Scientist: We are redesigning a 94-residue minibinder against a bacterial cytoplasmic protein, possibly just one domain of it.
Target sequence: MLPDYIAAHKSTSNHKNTLEKDSTCGCFHCLKIVHPREITQWISDKTGPALCPFCGIDAVLGESSGYPITQNLLQQMEKYWFH
Starting binder: QNYIYNLDLGSLKVADSGVKGKIADLLKKALTTQNKKLKADGRSPGISIEVAKLFDKAVDQVRKENPGVSEEELMKARIQLFKTIHKEFAKRAQ
How does the starting design sit?

Colleague: It lays helices 2 and 3 against the target. On helix 2, the binder's Ile49 rests on the target's His9, Trp81 and Phe82, Ala52 covers target Ile57 and Phe82, and Lys53 lies on target Phe82 and hydrogen-bonds to the backbone of Trp81. Two polar residues join in: binder Ser48 hydrogen-bonds to target Asp58, and binder Asp56 to target His29. On helix 3, the binder's Arg78 hydrogen-bonds to target His29 and covers Ile57. Binder Ile79 sits on target Gly56, binder Phe82 on target Leu51, Ile57 and Asp58, Lys83 on Leu51, and His86 on Ile43. All of this, structures and outcomes alike, comes from a structural model: likely, but not verified by experiment.

Scientist: Assess whether S48Y/R78H damages binding to the target.

Colleague: It does; predicted binding suffers. The parent sequence has Ser48 bonded to target Asp58 and Arg78 bonded to target His29 while covering Ile57. With both substitutions, the model can't place the binder reliably, so no new contacts can be read. Tyrosine is much bulkier than serine and may not fit, but the pair can't be separated.

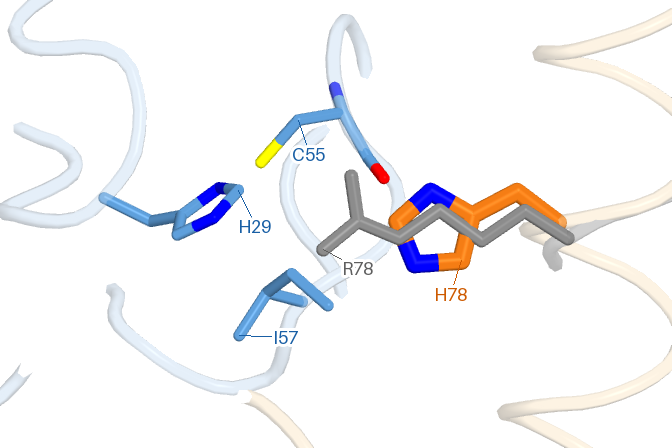
Close-up of R78H, with the old side chain gray, the new one orange and the target's His29, Cys55 and Ile57 blue. Only one of the repeated predictions is pictured each time, with dashes for its possible hydrogen bonds; the description keeps to bonds found in a majority of the models.

Scientist: Does R78Y, on its own, improve binding to the target?

Colleague: No, it is predicted to make binding worse. This is a single substitution, so the loss belongs to position 78. Arg78 offers a charged, flexible chain that reaches target His29 and Ile57; tyrosine is rigid and aromatic, and probably can't replace both contacts. The mutant has no trustworthy pose.

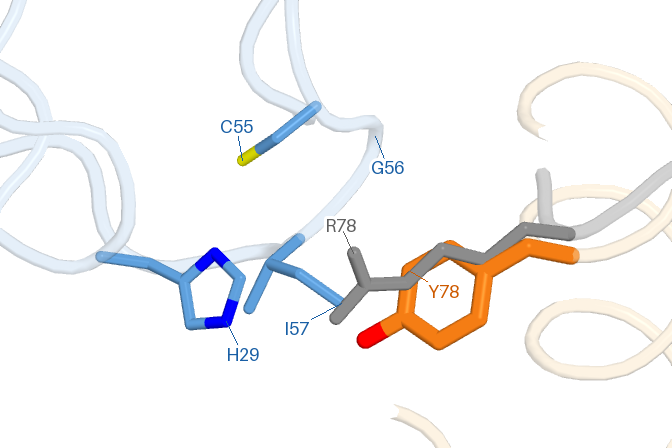
Close-up of R78Y, the variant laid onto the earlier design's pose, with the target's His29, Cys55, Gly56 and Ile57.

Scientist: If we introduced I49Y/M75N, should we expect the binder to improve?

Colleague: No, the prediction is a decline. In the parent sequence, Ile49 fills a greasy spot made by target His9, Trp81 and Phe82, while helix 3's Met75 only grazes target Phe54 and Cys55. The mutant's placement is uncertain. Tyrosine's extra bulk may crowd the spot, though the asparagine could share the blame.

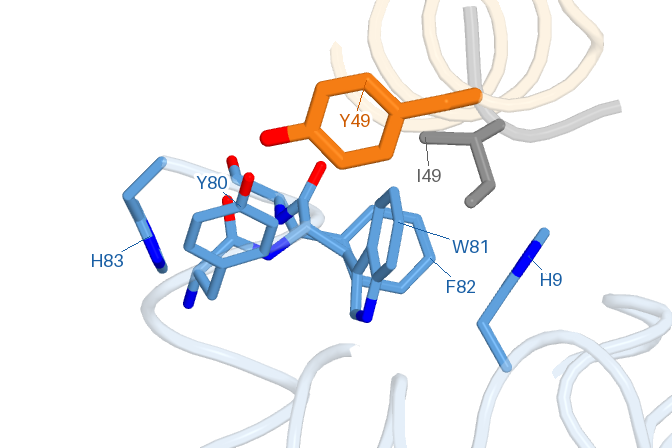
Close-up of I49Y, the variant laid onto the earlier design's pose, with the target's His9, Tyr80, Trp81, Phe82 and His83.

Scientist: Summarise the binding consequence of the P45E/K83E variant for the target.

Colleague: Unaltered binding, by prediction, so the parent sequence stays. Pro45, in the loop before helix 2, has only a marginal contact with target Trp81, and Glu45 has no lasting one. On helix 3, Lys83 covers target Leu51, whereas Glu83 just brushes target Gln41. The pose shifts too, which may let the complex absorb these small losses.

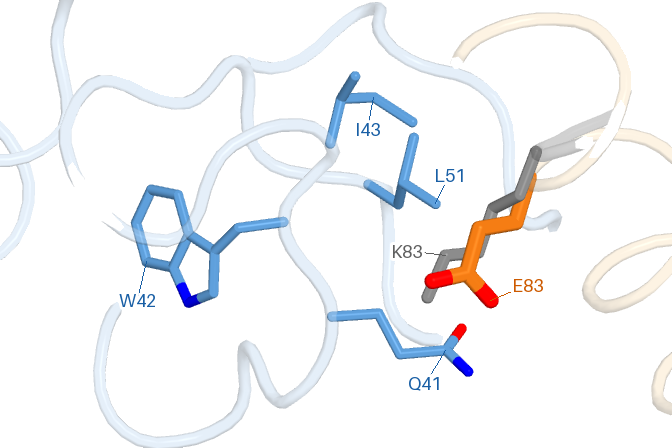
Close-up of K83E, with the target's Gln41, Trp42, Ile43 and Leu51.

Scientist: Should I expect I49S/D56T/H86I to leave binding to the target intact, or change it?

Colleague: Change it, for the worse, according to the model. Three contacting positions change at once: Ile49 on target His9, Trp81 and Phe82, Asp56 bonded to target His29, and His86 on target Ile43. The new arrangement can't be trusted in detail. Serine is small and polar, a likely poor match for that greasy spot, but the other two substitutions may contribute.

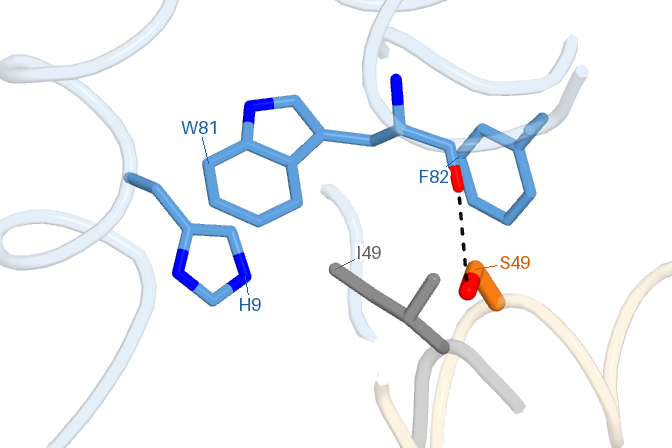
Close-up of I49S, with the target's His9, Trp81 and Phe82.

Scientist: Assess whether D56G/R78E/H86F damages binding to the target.

Colleague: It does; binding is expected to suffer. Asp56 and Arg78 both hydrogen-bond to target His29 in the parent sequence, and glycine has no side chain with which to do so. Arg78 also covers target Ile57, and His86 covers Ile43. The model settles on no dependable pose, and nothing here isolates the effect of phenylalanine at 86.

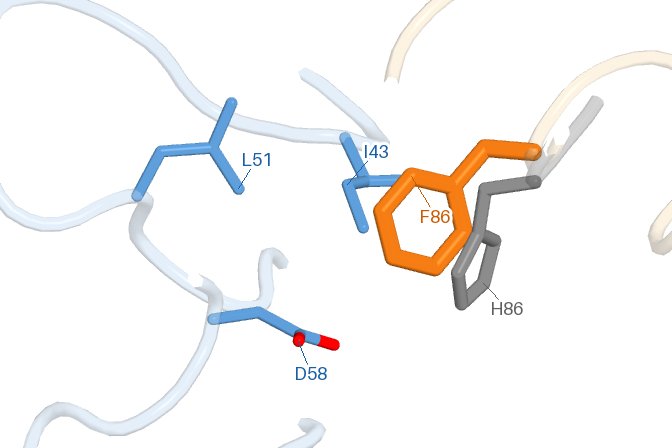
Close-up of H86F, the variant laid onto the earlier design's pose, with the target's Ile43, Leu51 and Asp58.

Scientist: Does I49L/F82T improve binding to the target?

Colleague: No, predicted binding gets worse. Leucine keeps position 49 greasy, beside target His9, Trp81 and Phe82. Threonine, though, replaces the binder's Phe82, a large aromatic that covers target Leu51, Ile57 and Asp58. Losing that surface is a plausible cause, but the pose is unreliable and the leucine isn't cleared.

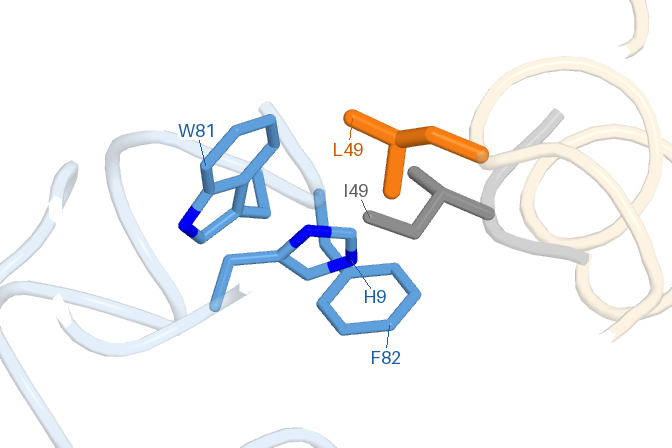
Close-up of I49L, the variant laid onto the earlier design's pose, with the target's His9, Trp81 and Phe82.

Scientist: If we introduced R78K, should we expect the binder to improve?

Colleague: No, expect a decline, the model says. Lysine keeps the positive charge of Arg78, yet the mutant has no well-defined pose. So charge alone probably isn't what serves the binder beside target His29 and Ile57. As a single substitution, it puts the loss squarely on position 78.

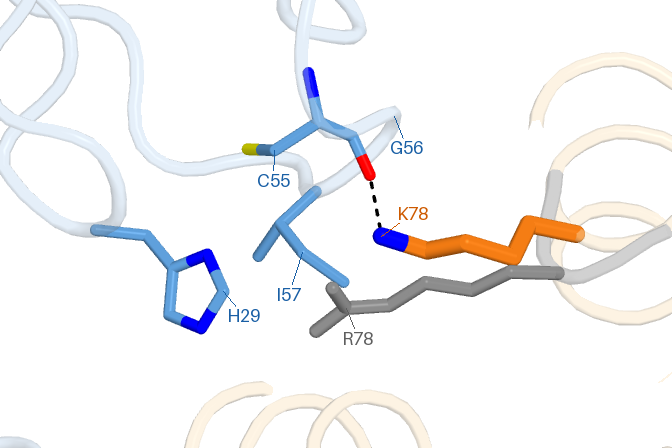
Close-up of R78K, with the target's His29, Cys55, Gly56 and Ile57.

Scientist: Summarise the binding consequence of the I49K/D56A/H86F variant for the target.

Colleague: Reduced binding, as predicted. Lysine puts a charge where Ile49 meets target His9, Trp81 and Phe82, and alanine can't make Asp56's hydrogen bond to target His29. Phe86 takes over from His86 near target Ile43. Any of the three could be at fault, and the model is unsure how the mutant sits.

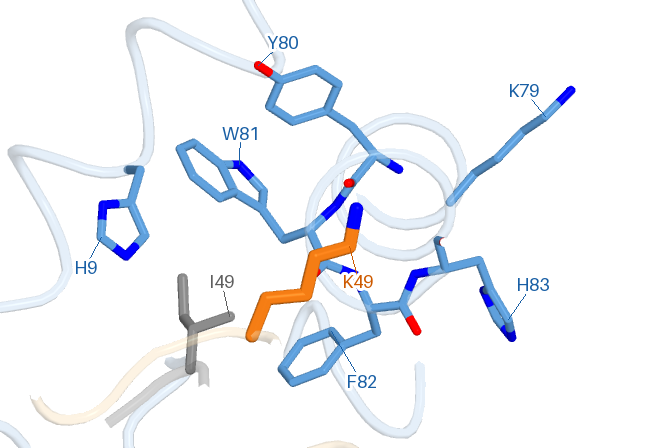
Close-up of I49K, the variant laid onto the earlier design's pose, with the target's His9, Lys79, Tyr80, Trp81, Phe82 and His83.

Scientist: Should I expect P45T to leave binding to the target intact, or change it?

Colleague: Change it, for the better, by prediction. P45T joins the parent sequence. The contacts hardly explain the gain: Pro45 has a faint touch on target Trp81, and Thr45 an equally faint one on target His9 and Ser13. Being a single substitution, it does earn the credit.

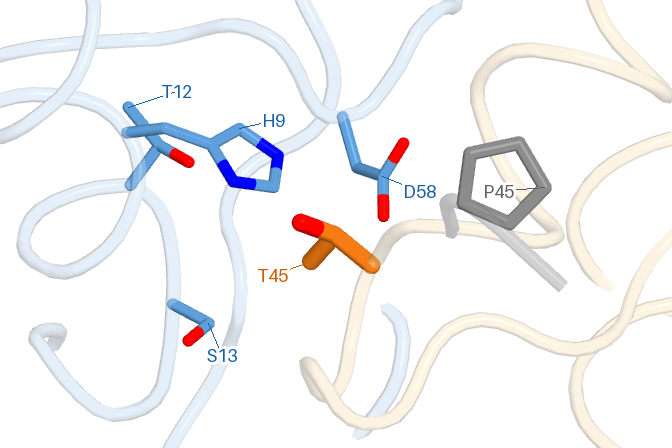
Close-up of P45T, the old binder laid onto the new pose, with the target's His9, Thr12, Ser13 and Asp58.

Scientist: Now with Thr45 in place, assess whether K22L/R43D/R78Q damages binding to the target.

Colleague: It does; binding is predicted to suffer badly. Lys22 on helix 1 and Arg43 in the loop have no steady contact with the target. Arg78 does: in this parent sequence it hydrogen-bonds to the backbone of target Cys55 and covers Ile57. That makes R78Q a natural suspect, but the pose is unclear and the three substitutions can't be told apart.

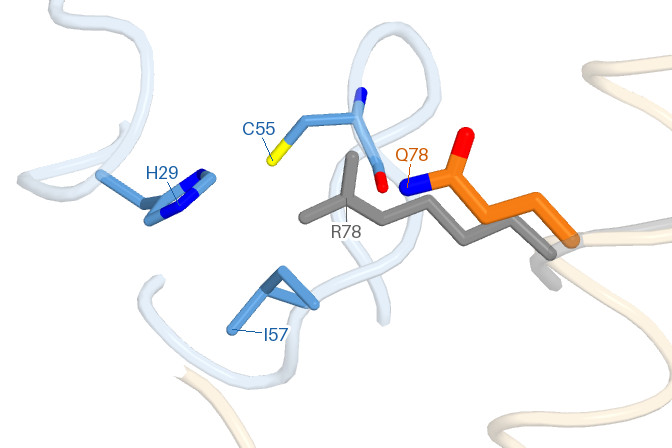
Close-up of R78Q, the variant laid onto the earlier design's pose, with the target's His29, Cys55 and Ile57.

Scientist: Does G46H improve binding to the target?

Colleague: No, it is expected to make binding worse, even though the contacts grow. Gly46, in the loop before helix 2, only skims target His9, while His46 lies against both His9 and Trp81. Those contacts don't explain the loss; perhaps the bulkier side chain costs something elsewhere.

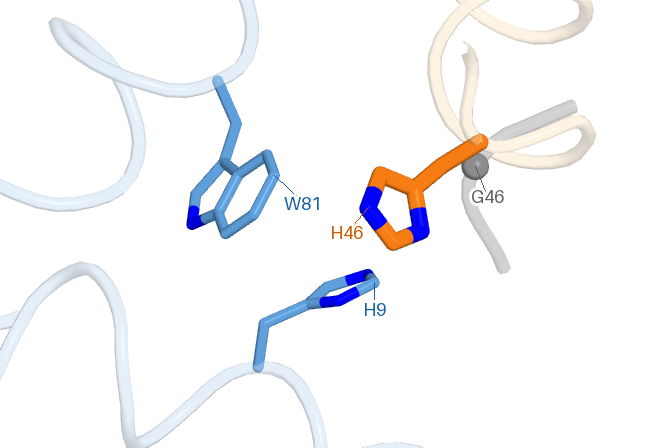
Close-up of G46H, with the target's His9 and Trp81.

Scientist: If we introduced T33E/K36E/H86R, should we expect the binder to improve?

Colleague: Yes, improvement is predicted, and all three enter the parent sequence. Positions 33 and 36, on helix 1, have no steady contact before or after. At 86, histidine covers target Ile43; arginine keeps that and adds a salt bridge to target Asp58. Opposite charges make it the likeliest contributor, though this mutant doesn't isolate it.

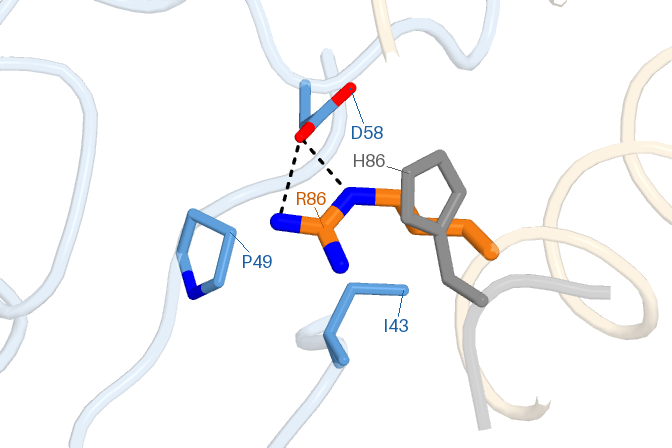
Close-up of H86R, with the target's Ile43, Pro49 and Asp58.

Scientist: Then reverse just that one. Summarise the binding consequence of the R86H variant for the target.

Colleague: Strongly reduced binding, in the model's view. Only position 86 changes, so here the arginine itself matters. Arg86 holds target Asp58 by a salt bridge and lies on Ile43; with histidine back, the pose is no longer dependable. Histidine usually carries little positive charge, which probably makes it a weaker partner for Asp58.

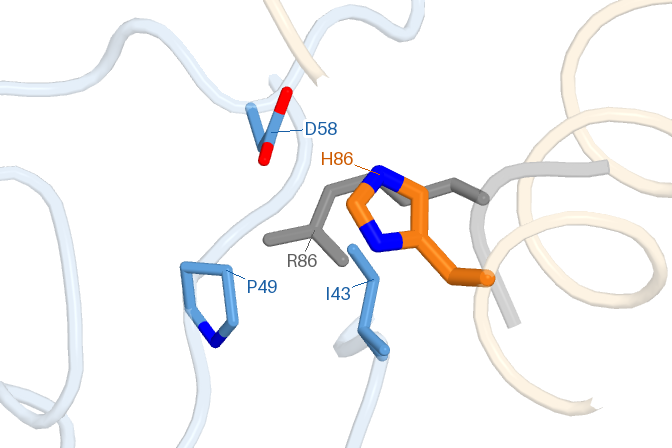
Close-up of R86H, with the target's Ile43, Pro49 and Asp58.

Scientist: Should I expect G46H/R78Q to leave binding to the target intact, or change it?

Colleague: Change it, for the better, by the model's estimate, and both substitutions are kept. Gly46 has no steady contact in this parent sequence; His46 lies on target Trp81, an aromatic pairing that may help. Arg78's hydrogen bond to target His29 gives way to one from Gln78 to the backbone of target Cys55, and Gln78 also covers Ile57. The pose shifts, and neither substitution can claim the gain. Both appear in mutants predicted to be worse, so the surroundings seem to count.

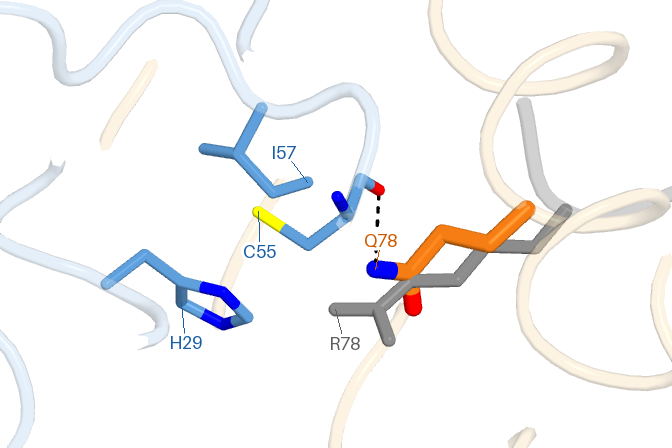
Close-up of R78Q, with the target's His29, Cys55 and Ile57.

Scientist: Assess whether K39E/Q78R/R86H damages binding to the target.

Colleague: It does; predicted binding drops sharply. Position 39, on helix 1, has no steady contact either way, and Arg78 keeps Gln78's contacts with target Cys55 and Ile57. His86 still covers target Ile43, but swaps the salt bridge to Asp58 for a hydrogen bond. Losing that charge pairing is the likeliest cause, in line with R86H alone. After a shift in pose, binder Met75 gains target Phe54 and binder Ile79 gains Gln41, without rescuing the mutant.

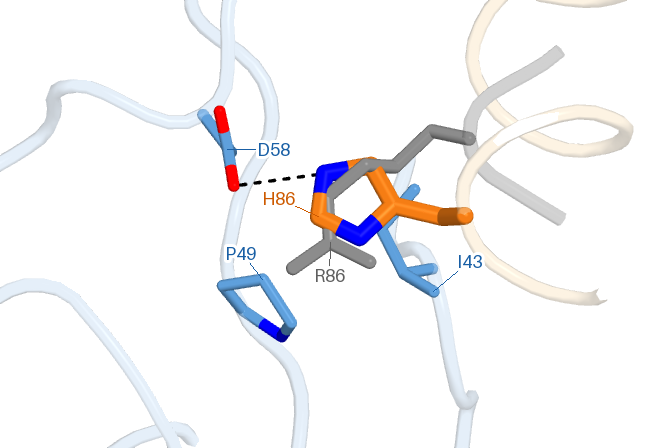
Close-up of R86H, with the target's Ile43, Pro49 and Asp58.

Scientist: Does R43D/D56N improve binding to the target?

Colleague: Yes, by prediction, and both go into the parent sequence. Asp43 has no steady contact, like Arg43 before it. Asn56 keeps Asp56's hydrogen bond to target His29 but loses some packing against it. The contacts don't account for the gain, and the two substitutions aren't separated. They do suggest that position 56 can lose its charge if it stays polar and able to hydrogen-bond.

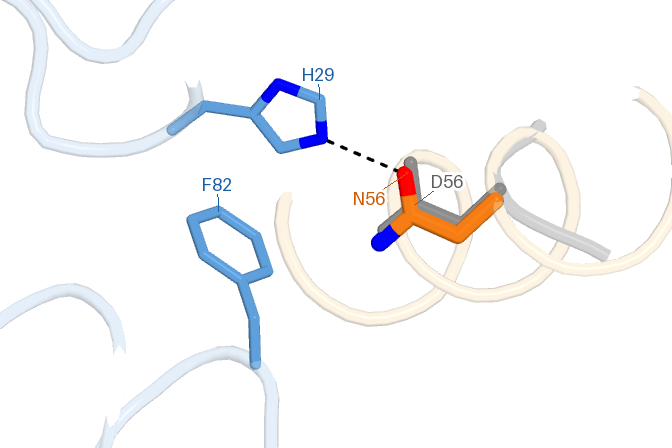
Close-up of D56N, with the target's His29 and Phe82.

Scientist: If we introduced M75Q/Q80E, should we expect the binder to improve?

Colleague: No, a decline is predicted. Met75 lies on target Cys55; Gln75 moves to target Phe54, covering it and hydrogen-bonding to its backbone. Position 80 has no steady contact in either version. Binder Gln78 loses target Ile57, while Arg86 gains packing on Asp58. Greasy methionine may simply suit this patch better than polar glutamine, but Q80E isn't ruled out.

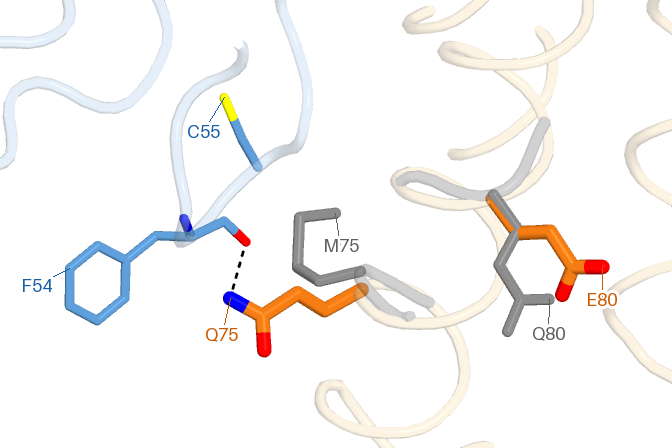
Close-up of M75Q and Q80E, with the target's Phe54 and Cys55.

Scientist: Summarise the binding consequence of the I4N/A40K variant for the target.

Colleague: Greatly reduced binding, the model predicts. Neither position, 4 in a loop or 40 on helix 1, has a steady contact before or after, and Arg86 even gains packing on target Asp58. The contacts don't explain the loss. Both substitutions replace a nonpolar residue with a polar one, so harm to the binder's own fold is possible, but that is a guess.

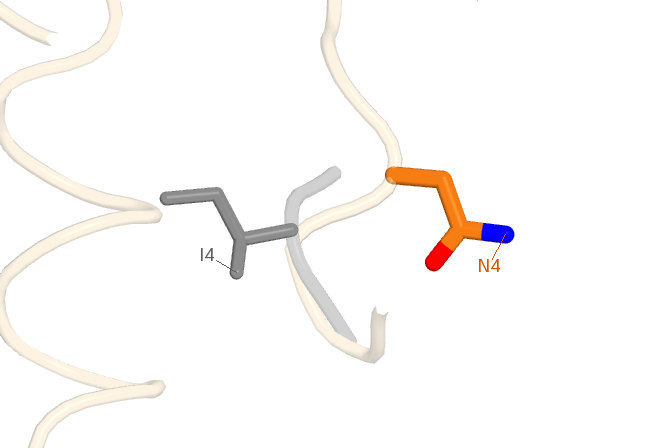
Close-up of I4N, with no target residue close enough to be drawn.

Scientist: So which sequence comes out on top overall?

Colleague: The R43D/D56N mutant, which also carries P45T, T33E/K36E/H86R and G46H/R78Q. It is predicted to be far better than the starting design, with a confidently modelled interface.
Best design: QNYIYNLDLGSLKVADSGVKGKIADLLKKALTEQNEKLKADGDSTHISIEVAKLFNKAVDQVRKENPGVSEEELMKAQIQLFKTIRKEFAKRAQ

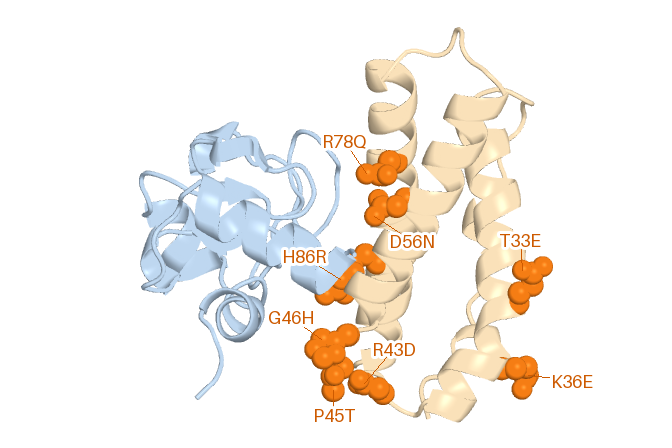
The whole final complex, target pale blue and binder pale orange, with side chains that differ from the start shown as orange spheres.

Scientist: What does this target want from a binder?

Colleague: The predictions favor a greasy core with polar contacts around it. On helix 2, keep isoleucine at 49 against target His9, Phe28, Trp81 and Phe82: tyrosine, serine, leucine and lysine all appear in weaker mutants, though always with other changes. Ala52 and Lys53 support that side. On helix 3, keep the binder's Phe82 over target Leu51, Ile57 and Asp58, with Ile79 and Met75 near Cys55.

Around that core, the clearest preference is arginine at 86, facing target Asp58 and Ile43; going back to histidine alone is predicted to cost a lot. Position 56 seems to want a side chain that can hydrogen-bond to target His29, with asparagine or aspartate serving. Ser48 does the same for Asp58.

Position 78 depends on context. Tyrosine and lysine each fail alone in the starting design, while glutamine works in the final one, so retest it whenever its neighbours change. The same goes for histidine at 46. Threonine at 45 is favored, for reasons the contacts don't show.

Avoid shrinking or charging the greasy contacts, and don't assume that more contacts mean better binding. Nor are positions far from the target free to change: I4N/A40K touches nothing there, and is still predicted to be much worse.